# Redesigning a minibinder against a cupin protein

The target is a quercetin dioxygenase-like cupin family protein from Actinomycetes, and the binder is a 64-residue helical miniprotein.

Target sequence: MIRMRIATGFLAVATLTAATACSTSDQPTHATGTTTAKASPAAMASSAAMSSTPPTETLKPLLQQALPNVKGKTFTSAIVDFPPDARALPHRHGQAFVYAYVLEGTVRSQLAGKPATTYHQGENWVEPPGAHHVLTENTSRTKSAKLLVVFVSDTGAKLKIDDPKS

Starting binder: SFNEDLLDEFDDPDELRRFYRNMIKALKKIFDEDFVRGFKEEFEEEFEDFARRLAKKKRRRKKS

Computed backbone of the complex, before any changes:
Amino acid sequence: MIRMRIATGFLAVATLTAATACSTSDQPTHATGTTTAKASPAAMASSAAMSSTPPTETLKPLLQQALPNVKGKTFTSAIVDFPPDARALPHRHGQAFVYAYVLEGTVRSQLAGKPATTYHQGENWVEPPGAHHVLTENTSRTKSAKLLVVFVSDTGAKLKIDDPKS
Amino acid sequence: SFNEDLLDEFDDPDELRRFYRNMIKALKKIFDEDFVRGFKEEFEEEFEDFARRLAKKKRRRKKS
């Protein structure tokens, strides 16, 4: 009876990302719903994050489950949202196998040693274990992009490791 | 539940089935056959059930 062990409870904890689309209600009849708009100027205030903090992607977990028939491996799936102009920092997924599918919009992606490729809705790519993902970006200035991403990794492995600055 | 979130991301049950099949093909390039068989035993029925639920949802919309 293990196939249904994933409960909704852990999902609420993952809202850590606070992928608060609160800025979207900025239609503002009222309030400075632009309170979050100050967040973008915070990036403009020449904070140390200026070179390392473009608009960023956010991750919403869907399912994470150990593979009982394959010892030591875990399946993880998630939605990754890229707001307009967003870029992920260069990163690796360690030894995880990664499969990405474009649900919405357009994403440009490049693994080290390969050409950059633009993927449209319905297209997909694979990142083999050990791959270095050097470019991931939403190519639109006005629309979000959305990926469905699957990881197959060692249980407990960290799924994203940003490049060191040094 | 997470099933509803997944259904909301796909419009076409055939697209969901294609996503799964393409993922399996990708896994076969990296993992051996025992691994892929175990993976399919764990998830294939669940993905097909999602696709059926999505097809029912579309059929109801056509009726109204």

The site is mostly beta strand, with a largely hydrophobic surface that includes the target's Phe75, Phe97, Tyr99, Tyr101, Leu148 and Val150. Beside it, a target loop runs from Leu67 to Val70. The binder's first helix lies near target Ile79, its second crosses the tyrosines, and its third reaches the loop.

All structures and outcomes here are a model's predictions, unverified by experiment. Each trial mutates the baseline, meaning the best binder so far.

## Trial 1: Asn22Trp, Leu27Met, Phe43Ala

Tryptophan in place of Asn22, methionine in place of Leu27 and alanine in place of Phe43 leave a binder predicted to be weaker. The variant cannot be placed reliably. One plausible cost is the Phe43 ring, which rests against target Gln65, Leu67 and Phe75 in the baseline.

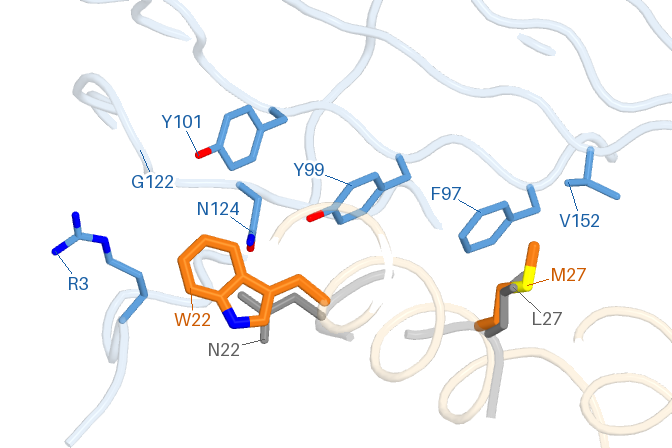
Asn22Trp and Leu27Met near target Phe97, Tyr99 and Asn124, with old side chains gray, new ones orange and target residues blue. Each close-up shows one of several predicted models, with close polar atoms joined by dashes; the text counts only contacts that most of the models share.

## Trial 2: Asp5Met, Ala26Pro, Leu27Gln

In silico, methionine in place of Asp5, proline in place of Ala26 and glutamine in place of Leu27 should lower affinity sharply. No dependable pose emerges. Proline may disrupt the second helix over target Tyr99, while glutamine puts a polar group where leucine meets target Phe97.

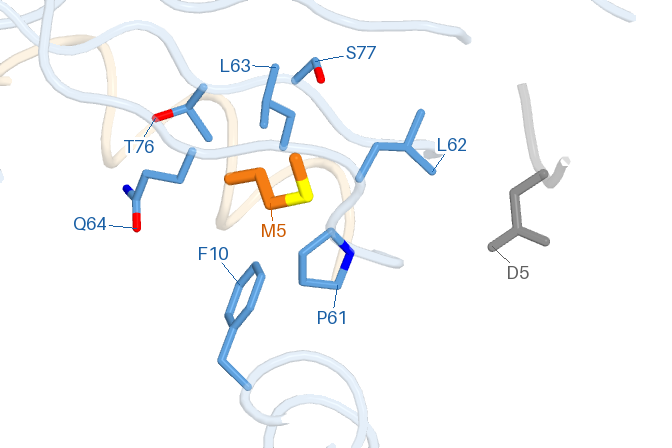
Asp5Met, overlaid on the baseline pose, near target Leu62 and Leu63.

## Trial 3: Phe2Leu, Glu42Asp

The variant with leucine in place of Phe2 and aspartate in place of Glu42 is predicted to bind more tightly than the baseline. Phe2 only grazes target Leu62, whereas leucine settles against target Leu63. In the third helix, Asp42 trades a hydrogen bond with target Gln65 for bonds to target Asn69, including its backbone, so the shorter acid seems to fit the loop. Both mutations carry forward.

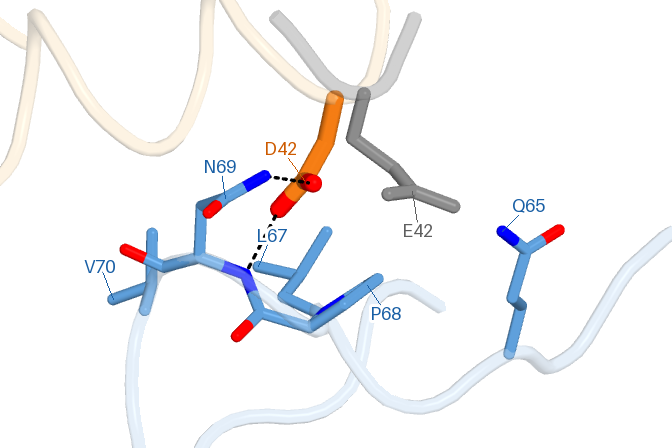
Glu42Asp beside target Gln65, Pro68 and Asn69.

## Trial 4: Glu9Asp, Leu27His, Phe43Gln

Aspartate in place of Glu9, histidine in place of Leu27 and glutamine in place of Phe43 make the modelled binding far weaker. The pose is uncertain, but two hydrophobic contact residues turn polar, and the shorter Asp9 might strain the salt bridge to target Lys146.

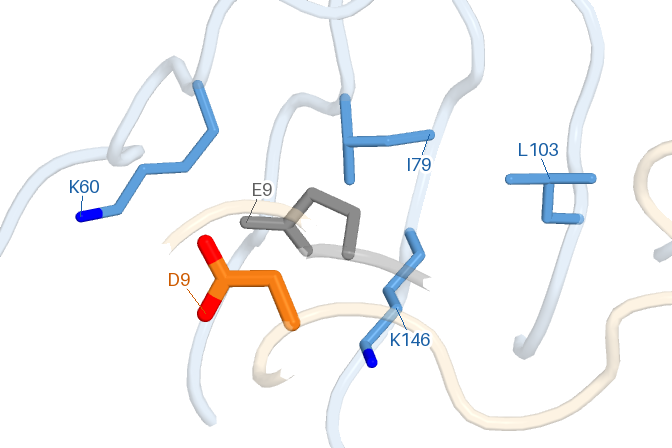
Glu9Asp near target Ile79, Leu103 and Lys146.

## Trial 5: Phe39Trp, Asp42Thr

Tryptophan in place of Phe39 and threonine in place of Asp42 are expected to reduce affinity greatly. Trp39 keeps the old contacts and adds target Val150 and Val152, but Thr42 touches only target Pro68. The lost hydrogen bonds to the loop may outweigh the extra packing, or the larger ring may fit awkwardly.

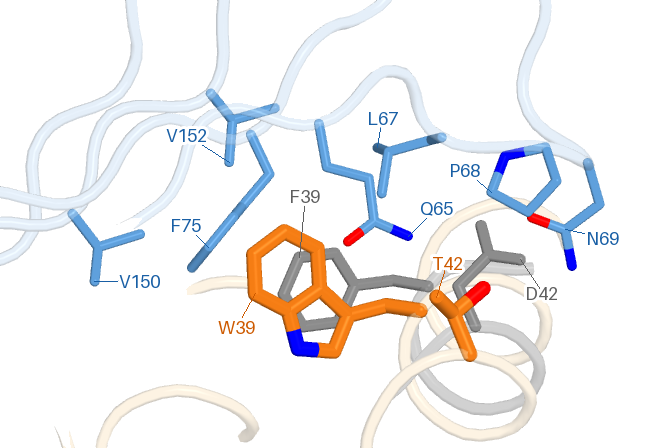
Phe39Trp and Asp42Thr with target Pro68, Asn69, Phe75 and Val150.

## Trial 6: Phe19Asn, Ile30Tyr, Asp42Asn

With asparagine in place of both Phe19 and Asp42, and tyrosine in place of Ile30, the design is predicted to bind far less tightly. Asn19 loses the ring's contact with target Leu148, Tyr30 swaps target Pro129 for Val126, and Asn42 keeps one bond to target Asn69 but not the backbone one. Removing a central hydrophobic ring is a likely cost.

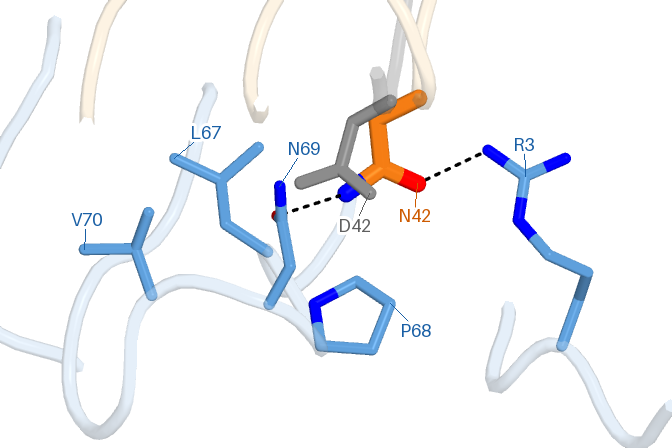
Asp42Asn beside target Leu67, Pro68 and Asn69.

## Trial 7: Asn22Gly, Ala26Gly

Glycine in place of both Asn22 and Ala26 gives a binder predicted to be stronger. Neither glycine makes much contact, but elsewhere the binder's Asn3, Leu6 and Arg18 now reach target Leu63, Phe75 and Tyr101, respectively. Although glycine usually destabilizes helices, removing these side chains may let the binder seat better. This becomes the baseline.

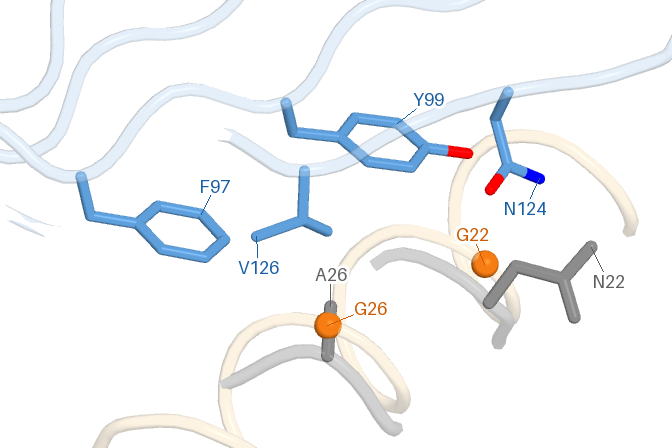
Asn22Gly and Ala26Gly facing target Phe97, Tyr99, Asn124 and Val126.

## Trial 8: Phe19Ile, Met23Lys, Phe43Ile

In silico, isoleucine in place of both Phe19 and Phe43, with lysine in place of Met23, should cut affinity severely. There is no reliable structure to inspect. Two rings disappear, and a charge probably suits target Tyr99 and Val150 less well than methionine does.

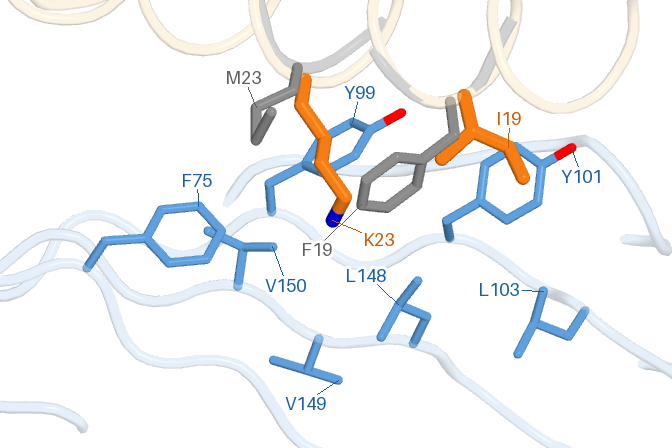
Phe19Ile and Met23Lys, overlaid on the baseline pose, near target Tyr99, Leu148 and Val150.

## Trial 9: Leu6Met, Ile30Thr

The variant with methionine in place of Leu6 and threonine in place of Ile30 is predicted to bind about as tightly as the baseline. Met6 exchanges target Phe75 for Ser77 and Leu148, while Thr30 keeps target Phe97 and Pro129 but loses Pro128. The changes appear to balance, and neither is kept.

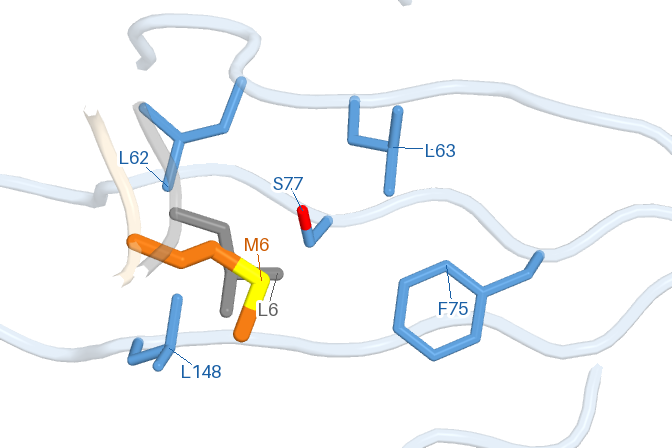
Leu6Met among target Leu62, Phe75, Ser77 and Leu148.

## Trial 10: Glu15Val, Phe19Leu

Valine in place of Glu15 and leucine in place of Phe19 leave a weaker binder in the model. Valine cannot make glutamate's hydrogen bonds to target Tyr101 and Gln121. Leucine preserves most of the ring's contacts but misses target Val150. Either loss could matter.

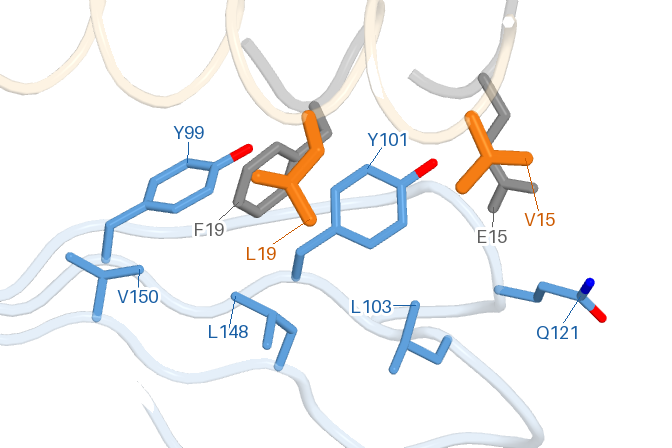
Glu15Val and Phe19Leu near target Tyr99, Tyr101 and Gln121.

## Trial 11: Asp5Ile, Phe35Pro, Glu41Asp

Isoleucine in place of Asp5, proline in place of Phe35 and aspartate in place of Glu41 are expected to lower affinity steeply. Ile5 gains packing against target Leu62 and Leu63, but Pro35 largely gives up the ring's contacts and Asp41 leaves target Asn69. The binder shifts and loses its salt bridge to target Lys146, perhaps because proline distorts the third helix.

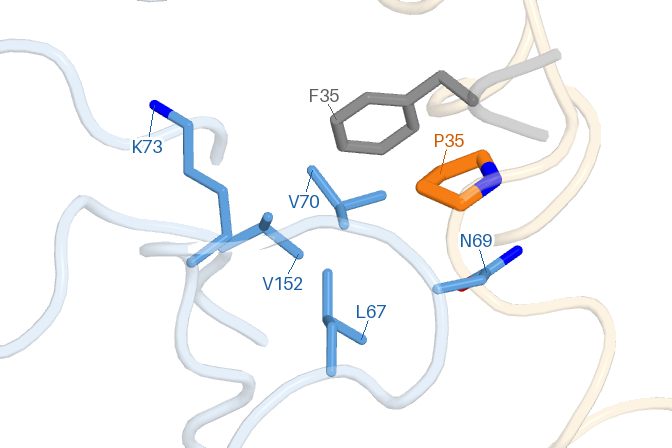
Phe35Pro near target Val70, Lys73 and Val152.

## Trial 12: Phe39Ile, Asp42Asn

With isoleucine in place of Phe39 and asparagine in place of Asp42, predicted binding roughly matches the baseline. Ile39 moves from target Leu67 and Phe75 to Val70 and Val152, and Asn42 touches the loop without hydrogen bonding. The new packing may compensate for those bonds. The baseline stays.

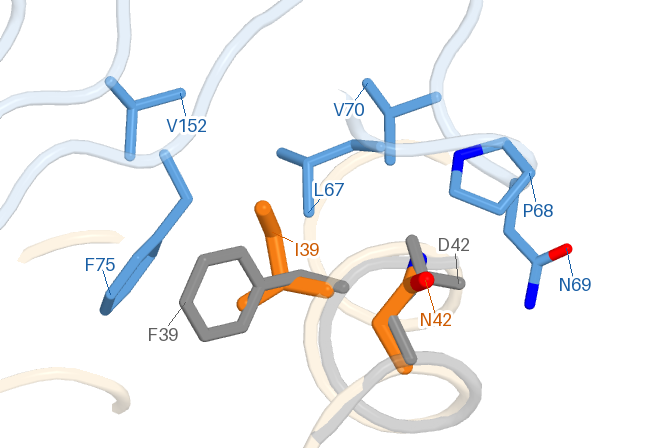
Phe39Ile and Asp42Asn with target Leu67, Asn69, Val70 and Val152.

## Trial 13: Glu15Arg, Phe19Arg, Phe43Ile

Arginine in place of both Glu15 and Phe19, with isoleucine in place of Phe43, yields a binder predicted to be much weaker. Its placement is unresolved, but a long, charged side chain seems a poor substitute for the ring lying against target Tyr99, Tyr101, Leu148 and Val150.

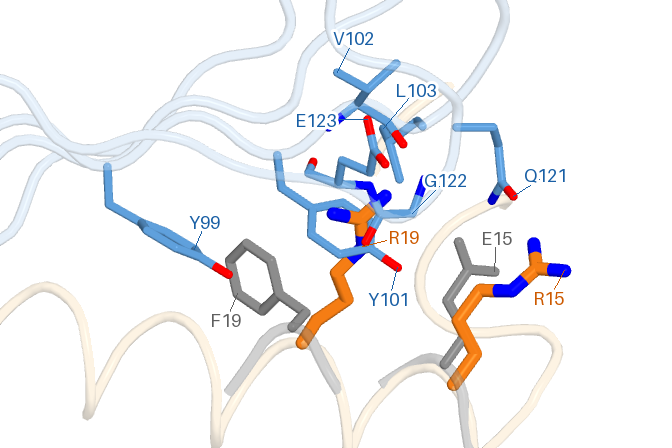
Glu15Arg and Phe19Arg, overlaid on the baseline pose, near target Tyr99, Tyr101 and Gln121.

## Trial 14: Leu6Val, Gly26Val, Leu27Tyr

In silico, valine in place of both Leu6 and Gly26, with tyrosine in place of Leu27, should lower affinity. Val6 no longer reaches target Phe75. Val26 and Tyr27 add contacts, yet the pose moves and the binder's Phe19 loses its backbone hydrogen bond to target Tyr99. The added bulk may displace the second helix.

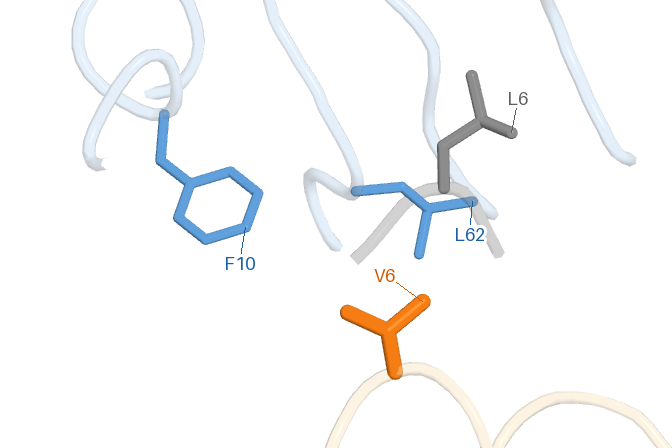
Leu6Val near target Leu62, with the old binder overlaid on the new pose.

## Trial 15: Leu6Phe, Phe35Leu, Lys63Ala

The variant with phenylalanine in place of Leu6, leucine in place of Phe35 and alanine in place of Lys63 is predicted to bind more tightly. Phe6 trades target Leu62 and Phe75 for Ser77 and Leu148, where a flat ring may lie well. Leu35 keeps only target Val70, and binder position 63 makes no lasting contact either way, so contacts alone do not explain the gain. All three carry forward.

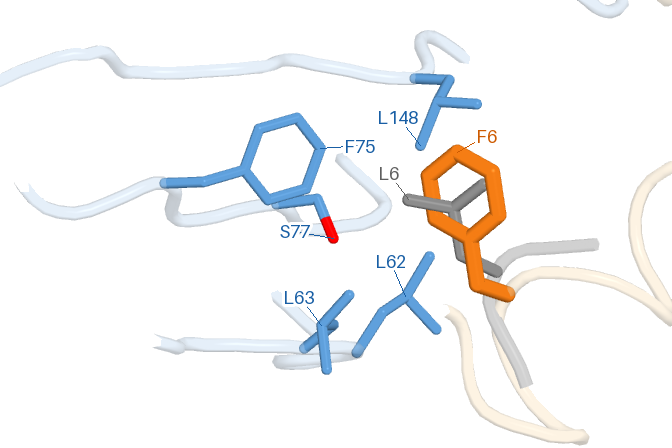
Leu6Phe among target Leu62, Phe75, Ser77 and Leu148.

## Trial 16: Gly22Phe, Lys29Ile, Asp42Tyr

Phenylalanine in place of Gly22, isoleucine in place of Lys29 and tyrosine in place of Asp42 leave computed binding far weaker. Phe22 presses on target Tyr99 and Asn124, and the binder's Met23 loses its backbone bond to that tyrosine, suggesting crowding. Tyr42 bonds to target Gln65 instead of Asn69, while Ile29 stays off the interface.

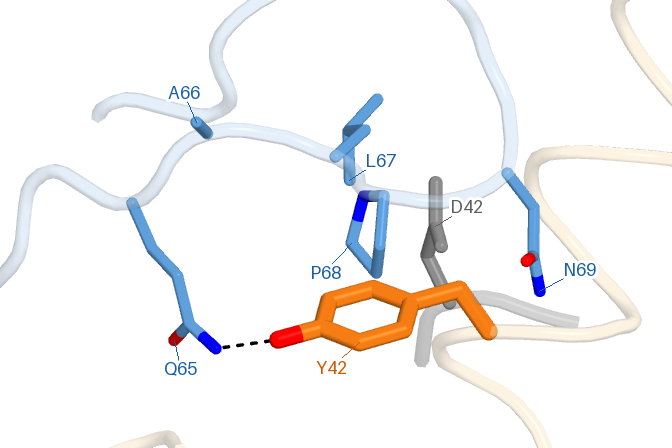
Asp42Tyr near target Gln65, Pro68 and Asn69, with the old binder overlaid on the new pose.

## Trial 17: Glu9Leu, Glu15Asp

Leucine in place of Glu9 and aspartate in place of Glu15 are expected to leave affinity about unchanged. Leu9 gives up the salt bridge to target Lys146 but reaches Leu148, and Asp15 still bonds to target Tyr101 but not Gln121. Hydrophobic packing may offset the polar losses. Neither mutation is kept.

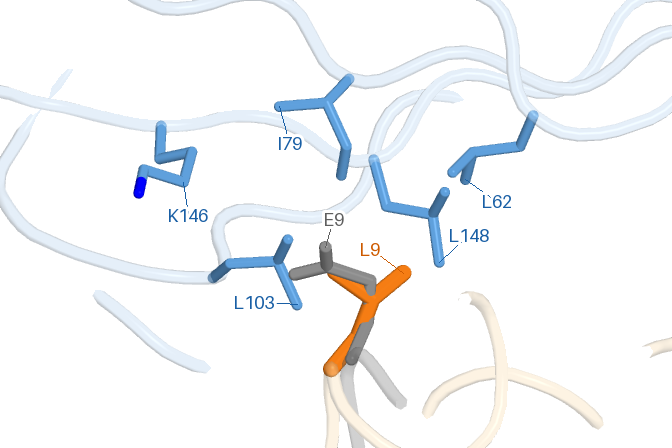
Glu9Leu near target Ile79, Lys146 and Leu148.

## The resulting design

The best design comes from trial 15 and is predicted to bind far better than the start. It carries Phe2Leu, Leu6Phe, Asn22Gly, Ala26Gly, Phe35Leu, Glu42Asp and Lys63Ala.

Final binder: SLNEDFLDEFDDPDELRRFYRGMIKGLKKIFDEDLVRGFKEDFEEEFEDFARRLAKKKRRRKAS

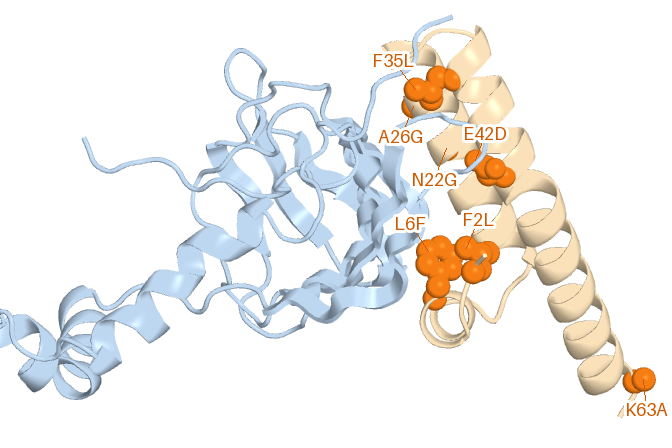
The final complex, with the target pale blue, the binder pale orange and side chains that differ from the start as orange spheres.

## What this target wants

Every trial combines mutations, so individual preferences are inferences. The predictions favor a hydrophobic second helix, with the binder's Phe19, Met23 and Leu27 covering the surface around target Phe97 and Tyr99. They also favor glycine at binder positions 22 and 26, and an acid at 15 to hydrogen bond with target Tyr101.

On one flank, the favored binder sets Phe6 and Phe10 against target Leu148. On the other, its Phe39 and Phe43 cover target Leu67 and Phe75, while its short Asp42 bonds to target Asn69. There is some latitude: in the combinations tried, the binder tolerates Leu9, Thr30, Ile39 and Asn42.

The predictions disfavor designs with polar or charged residues at binder positions 19, 23 or 27, bulk at 22 or 26, proline in the contacting helices, or no ring at 43. Extra contacts alone are a poor guide, especially when they come with a shifted pose.